The target was the UPF0125 protein Ark11_1418 from Ichthyocystis, or possibly one domain of it.

Target sequence: MSTENFNVKVVYALREEAVIISLSVPVGSRIEDAIKMSGMLDRFPKIDLNQQKVGIYGRLHDLSAAVSDGDRVEIYRPILVDPKEIRRLRANKLLLSSGSKST

The starting design was a minibinder of 66 residues in four helices: HKSLRELILEFFRTDSSEVGLQIKDLAGSVEALQEYAEQNPDIAADVGEAIQFVEQVEKIEAEAQQ

The site centered on a target loop running from Y76 to V81 and the helix after it, which carries P83, I86, L89, R90 and K93. Beside these lay a loop from Y57 to L60, along with A13, R15, K53 and E74. The surface thus mixed hydrophobic side chains with mostly positive charges.

All structures and outcomes here were computed rather than measured, with the effect of each substitution inferred from a predicted complex. Each mutant was made from the working design, the best one up to that point, and compared with it.

## Mutant 1: Q56W

Q56, on binder helix 4, hydrogen-bonded to the backbone of target I79 and V81 and rested against V81. With tryptophan there, the modelled interaction got weaker, and the substitution was dropped. The mutant could not be placed reliably on the target, so its contacts were unknown. A bulky ring may have fitted poorly so close to the target's backbone.

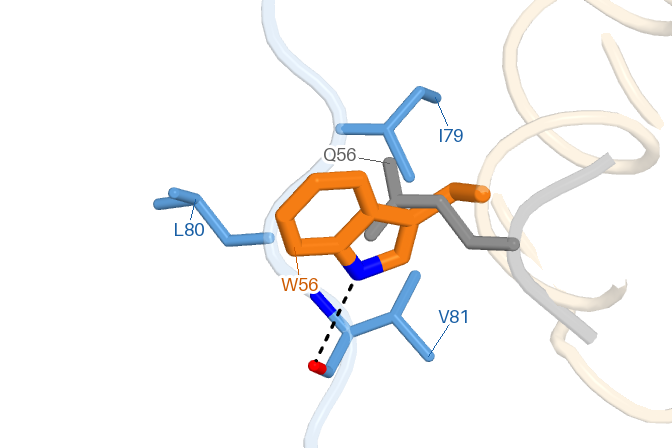
Q56W is shown near target I79, L80 and V81, with the old side chain gray, the new one orange and the target's residues blue. Throughout, dashed lines are the polar contacts of just the one model drawn; the description keeps to bonds found in a majority of the models.

## Mutant 2: E18R

E18, on binder helix 2, only grazed target L89. Reversing its charge left the modelled interaction about the same, and glutamate stayed. Arginine made equally slight contact with L89, suggesting that charge mattered little at this edge of the site.

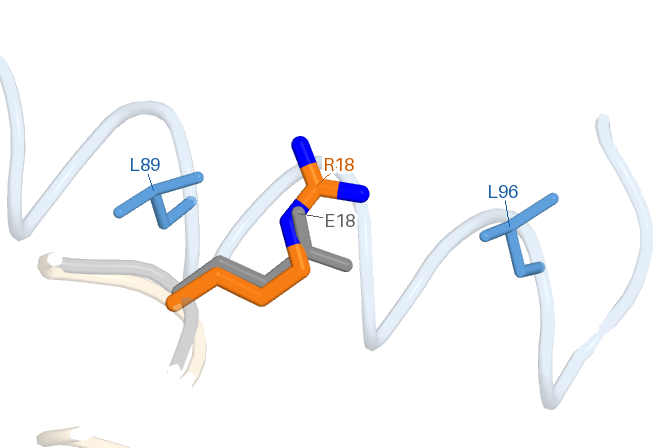
E18R is shown with target L89 and L96.

## Mutant 3: I51V

I51, on binder helix 4, lay against target G58 and L60. Shortening it to valine made no real difference to the modelled interaction, so isoleucine was retained. Valine still reached L60 but no longer G58, a contact that was apparently dispensable.

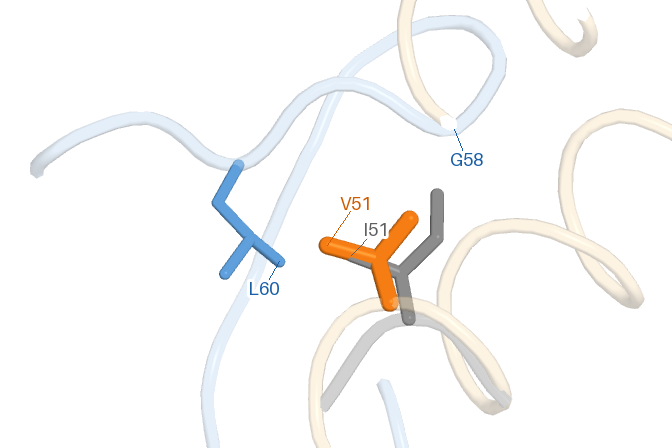
I51V is shown with target G58 and L60.

## Mutant 4: F53I

F53, on binder helix 4, covered a hydrophobic patch formed by target I79, V81 and I86. The modelled interaction weakened with isoleucine, and the mutant was set aside. No dependable arrangement of the complex emerged. Isoleucine is hydrophobic too, but its shorter, branched side chain probably could not span the patch as a flat ring did.

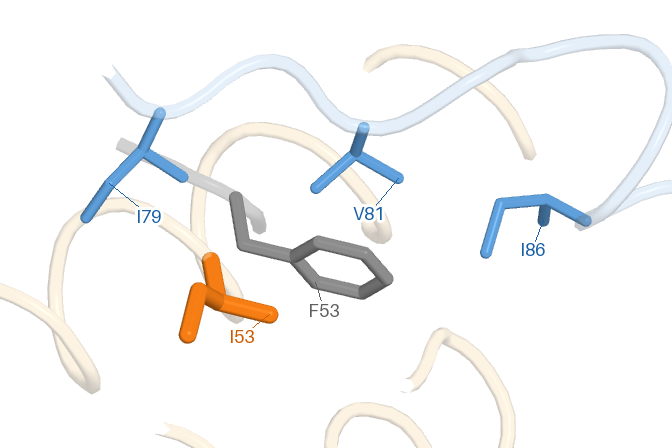
F53I is shown with target I79, V81 and I86.

## Mutant 5: D25N and F53Y

D25, on binder helix 2, formed salt bridges with target R90 and K93, while binder F53 sat on the I79, V81 and I86 patch. Together the substitutions gave a weaker modelled interaction, and neither was kept. The mutant's position on the target was uncertain. Asparagine removed a favorable charge and tyrosine brought a hydroxyl to a nonpolar surface, so either or both could have been responsible.

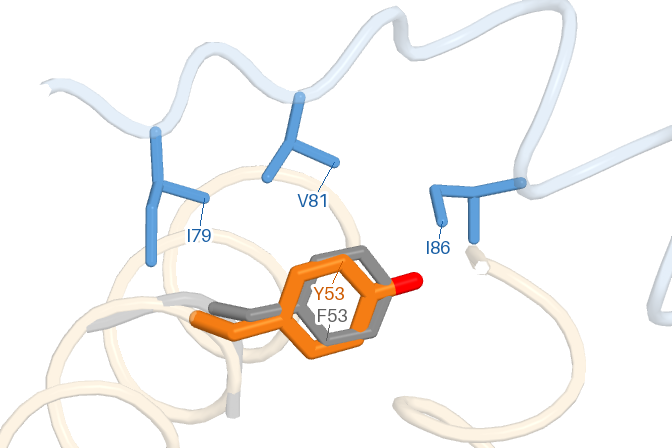
F53Y is shown with target I79, V81 and I86.

## Mutant 6: E61K

E61, near the end of binder helix 4, made a salt bridge with target R90. Lysine weakened the modelled interaction and was rejected. The prediction gave no trustworthy geometry, but losing the acidic partner of R90 was a likely cause, perhaps compounded by repulsion between the positive charges.

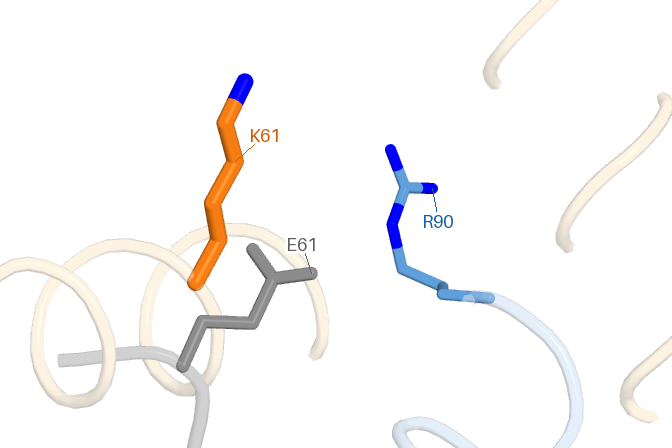
E61K is shown with target R90.

## Mutant 7: F11N

F11, on binder helix 1, had only marginal contact with target R77. When it became asparagine, the modelled interaction got much weaker, and phenylalanine stayed. The mutant had no well-defined placement, and the small original contact did not explain so large a loss. F11 may have supported the binder's own fold, holding neighboring F12 and R13 in position against the target.

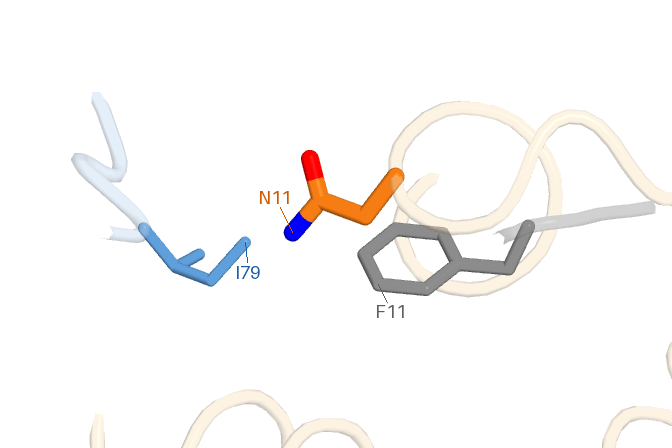
F11N is shown near target I79, with the mutant superimposed on the earlier design's pose.

## Mutant 8: E18M

Binder E18, at the fringe of target L89, was next replaced by methionine. The modelled interaction was essentially unchanged, and the substitution was not adopted. Methionine made fuller contact with L89, while hydrogen bonds disappeared between binder P41 and target R72 and between binder Q56 and the target V81 backbone. Gains and losses may have cancelled, or the position may simply have mattered little, as the arginine result suggested.

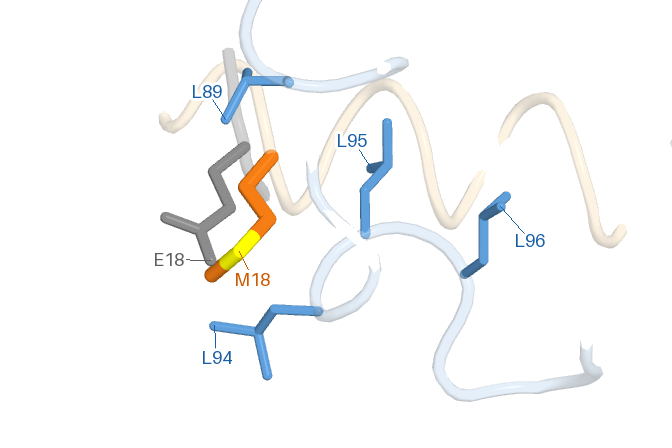
E18M is shown with target L89, L94, L95 and L96.

## Mutant 9: E49H

E49, on binder helix 4, lay against target R77 and I79 and formed a salt bridge with R77. Histidine made the modelled interaction stronger, and this mutant became the working design.

H49 touched the same target residues without the salt bridge. Elsewhere, binder Q56 lost its hydrogen bonds to the target backbone, and binder I60 lost contact with target V81. The contacts alone did not explain the gain. One possibility was that a flat ring suited the surface of R77, whose charge already had a partner in binder D15.

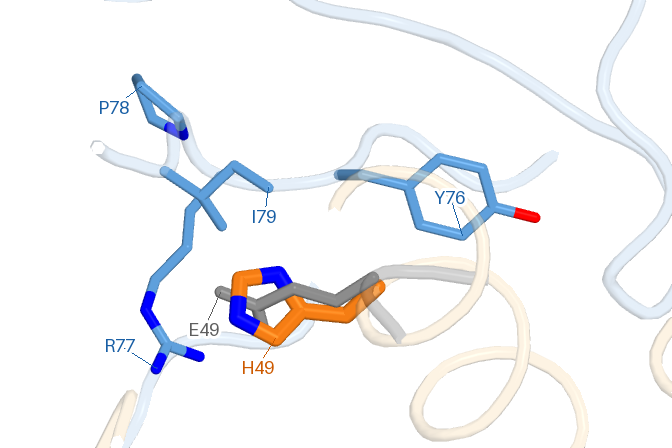
E49H is shown with target Y76, R77, P78 and I79.

## Mutant 10: F53W

Binder F53, still on target I79, V81 and I86, was enlarged to tryptophan. The modelled interaction held about level, so the working design kept phenylalanine. W53 covered the same patch, and binder F12 gained contact with target R77. The patch seemed to accept a larger aromatic ring without rewarding it.

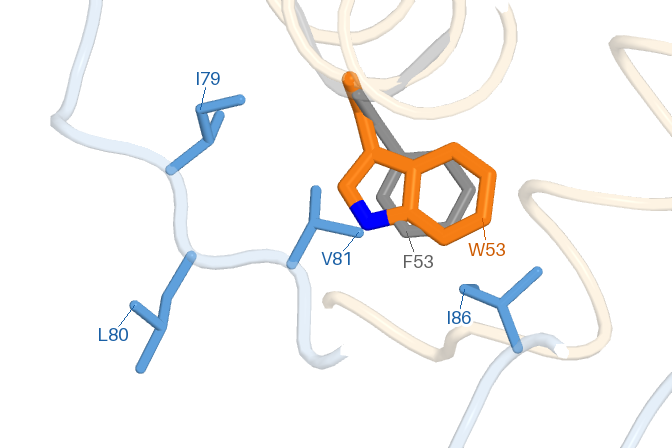
F53W is shown with target I79, L80, V81 and I86.

## Mutant 11: E38D and I60L

E38, on binder helix 3, formed a salt bridge with target R59, and I60, on binder helix 4, touched target P83 and I86. With both substituted, the modelled interaction grew stronger, and the pair was carried forward.

D38 kept the salt bridge on a shorter side chain. Binder L60 touched P83 but not I86, and binder H49 drew away from target I79. These contacts offered no clear explanation. Leucine generally suits a helix better than isoleucine, and aspartate is less flexible than glutamate, but neither substitution was tested alone.

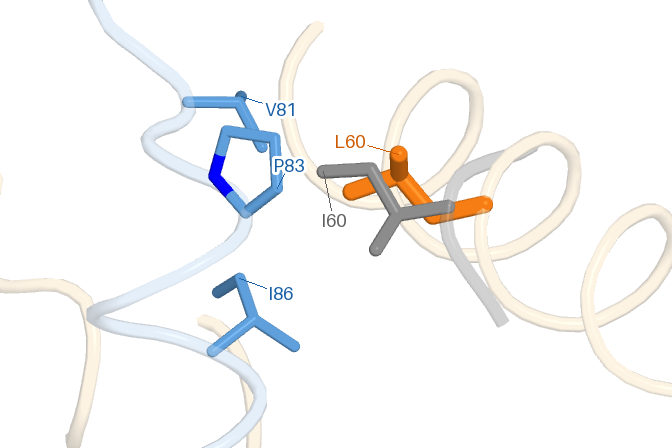
I60L is shown with target V81, P83 and I86.

## Mutant 12: D25E

Binder D25 paired with target R90 and K93. Lengthening it to glutamate produced a weaker modelled interaction, and aspartate remained. The salt bridges survived, and binder F11 and H49 even gained contact with target I79, so no lost contact accounted for the result. The longer acid may have held the basic residues in a less favorable geometry.

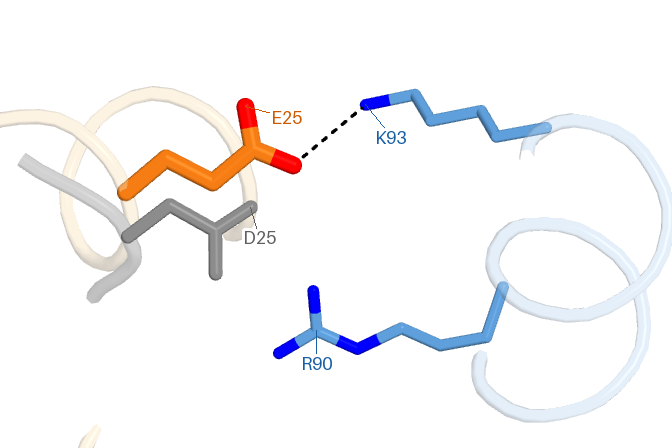
D25E is shown with target R90 and K93.

## Mutant 13: H49Q

In the working design, binder H49 rested on target R77 and hydrogen-bonded to it. The modelled interaction became weaker with glutamine, which was discarded. Q49 hydrogen-bonded to the R77 backbone and touched R77 and I79, while binder F11 reached target I79 and binder L60 reached target I86. Since histidine had outperformed both glutamate and glutamine, its ring seemed more important than the mere removal of a charge.

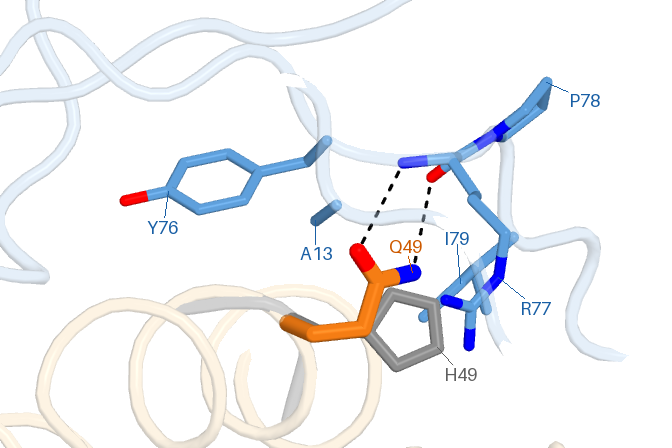
H49Q is shown with target A13, Y76, R77, P78 and I79.

## Mutant 14: E55V and E61V

On binder helix 4, E55 just brushed target L60, and E61 formed its salt bridge with target R90. Changing both to valine weakened the modelled interaction, and both glutamates were retained.

V55 still made little contact, and V61 touched R90 without balancing its charge. Binder D25 also lost its bridge to R90, although binder K24 moved away from that arginine and contacts appeared from D25 to target K93 and from binder H49 to target I79. Depriving R90 of its acidic partners was a plausible cause, consistent with E61K, but E55V could have contributed.

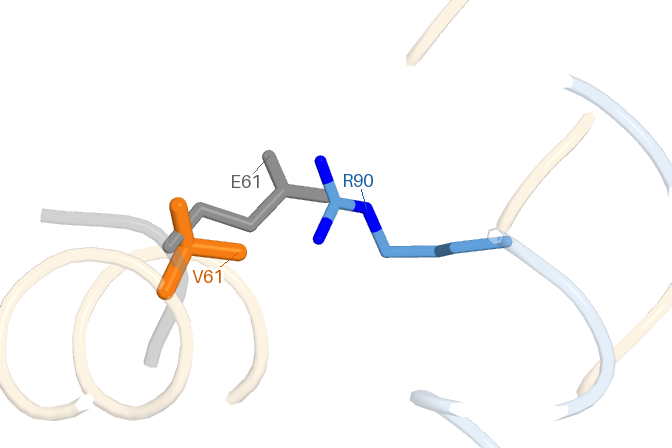
E61V is shown with target R90.

## Mutant 15: I51T

Binder I51 now contacted only target L60. Threonine strengthened the modelled interaction and entered the working design.

T51 kept that contact, and its surroundings shifted. Binder Q34 traded a hydrogen bond to target R59 for one to the target L60 backbone, binder A37 met target G58, and binder E55 formed a salt bridge with target K53. Binder Q52 lost contact with target Y76. Valine, which is similar in size, had been neutral in an earlier design, so threonine's polarity may have helped helices 3 and 4 settle against this loop.

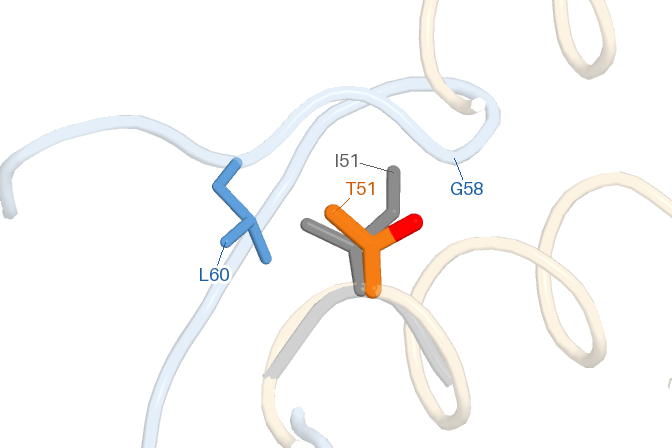
I51T is shown with target G58 and L60.

## Mutant 16: Q52W

Q52, on binder helix 4, lay against target K53 and I79 and hydrogen-bonded to the target R77 backbone. Tryptophan left the modelled interaction weaker and was not kept. The ring spread across target Q51, Q52, K53, Y76, P78 and I79, and binder H49 regained I79, but the backbone hydrogen bond was gone. Broader contact apparently could not replace a well-placed polar bond.

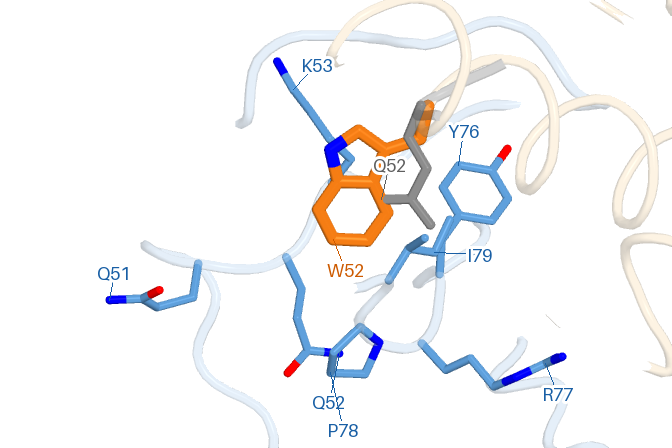
Binder Q52W is shown with target Q51, Q52, K53, Y76, R77, P78 and I79.

## Mutant 17: H49F and V57I

Binder H49 touched and hydrogen-bonded to target R77, while V57, also on helix 4, skimmed target V81 and I86. The pair of substitutions brought no appreciable change in the modelled interaction, and neither was adopted. F49 lost the hydrogen bond but lay against target Y76, R77 and I79, and I57 pressed more closely on I86. This fitted a preference for a ring at position 49, although opposing effects of the two substitutions could not be excluded.

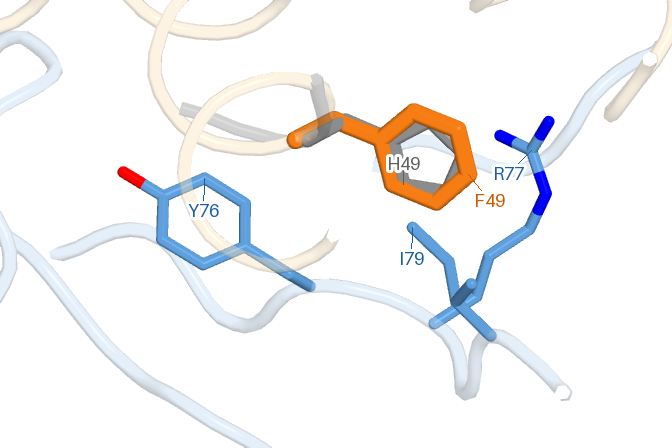
H49F is shown with target Y76, R77 and I79.

## The final design

The best design overall was mutant 15, which carried E38D, E49H, I51T and I60L. Its modelled interaction was much stronger than that of the starting design, and its interface was predicted with confidence.

Final sequence: HKSLRELILEFFRTDSSEVGLQIKDLAGSVEALQEYADQNPDIAADVGHATQFVEQVEKLEAEAQQ

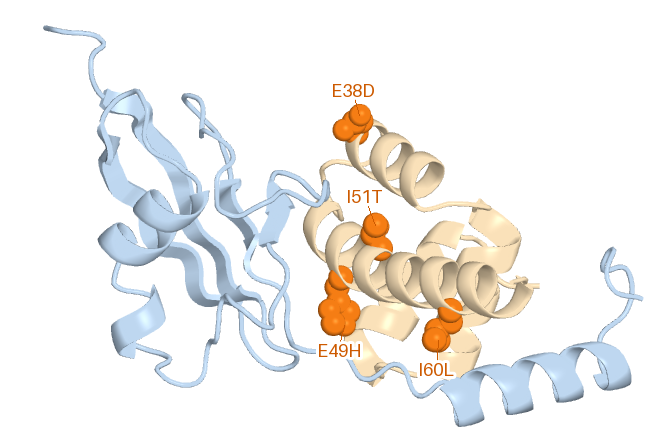
The whole final complex is shown with the target pale blue, the binder pale orange and the side chains that differ from the start as orange spheres.

## What the target wanted from a binder

The predictions favored an interface built around binder helix 4. Position 53 did best with phenylalanine or tryptophan over target I79, V81 and I86. Position 49 favored histidine against target R77, and position 51 favored threonine beside target L60. Glutamine was preferred to tryptophan at 52 and 56, close to the target's backbone. On helix 1, phenylalanine at 11 appeared important despite its slight contact, whereas position 18 on helix 2 tolerated varied chemistry.

Around this center, the predictions favored acids facing the target's basic residues, notably binder D25 at K93 and binder E61 at R90. Binder D15 and E55 also made salt bridges, to target R15 and R77 and to target K53 respectively, but were never tested alone. Binder D38 at target R59 and binder L60 at target P83 were favored only as a pair.

The changes to avoid, by these predictions, were a positive charge opposite R90, a longer acid at 25, isoleucine in place of the ring at 53, tryptophan at 52 or 56, and asparagine at 11. Added contacts alone were a poor guide to a stronger modelled interaction.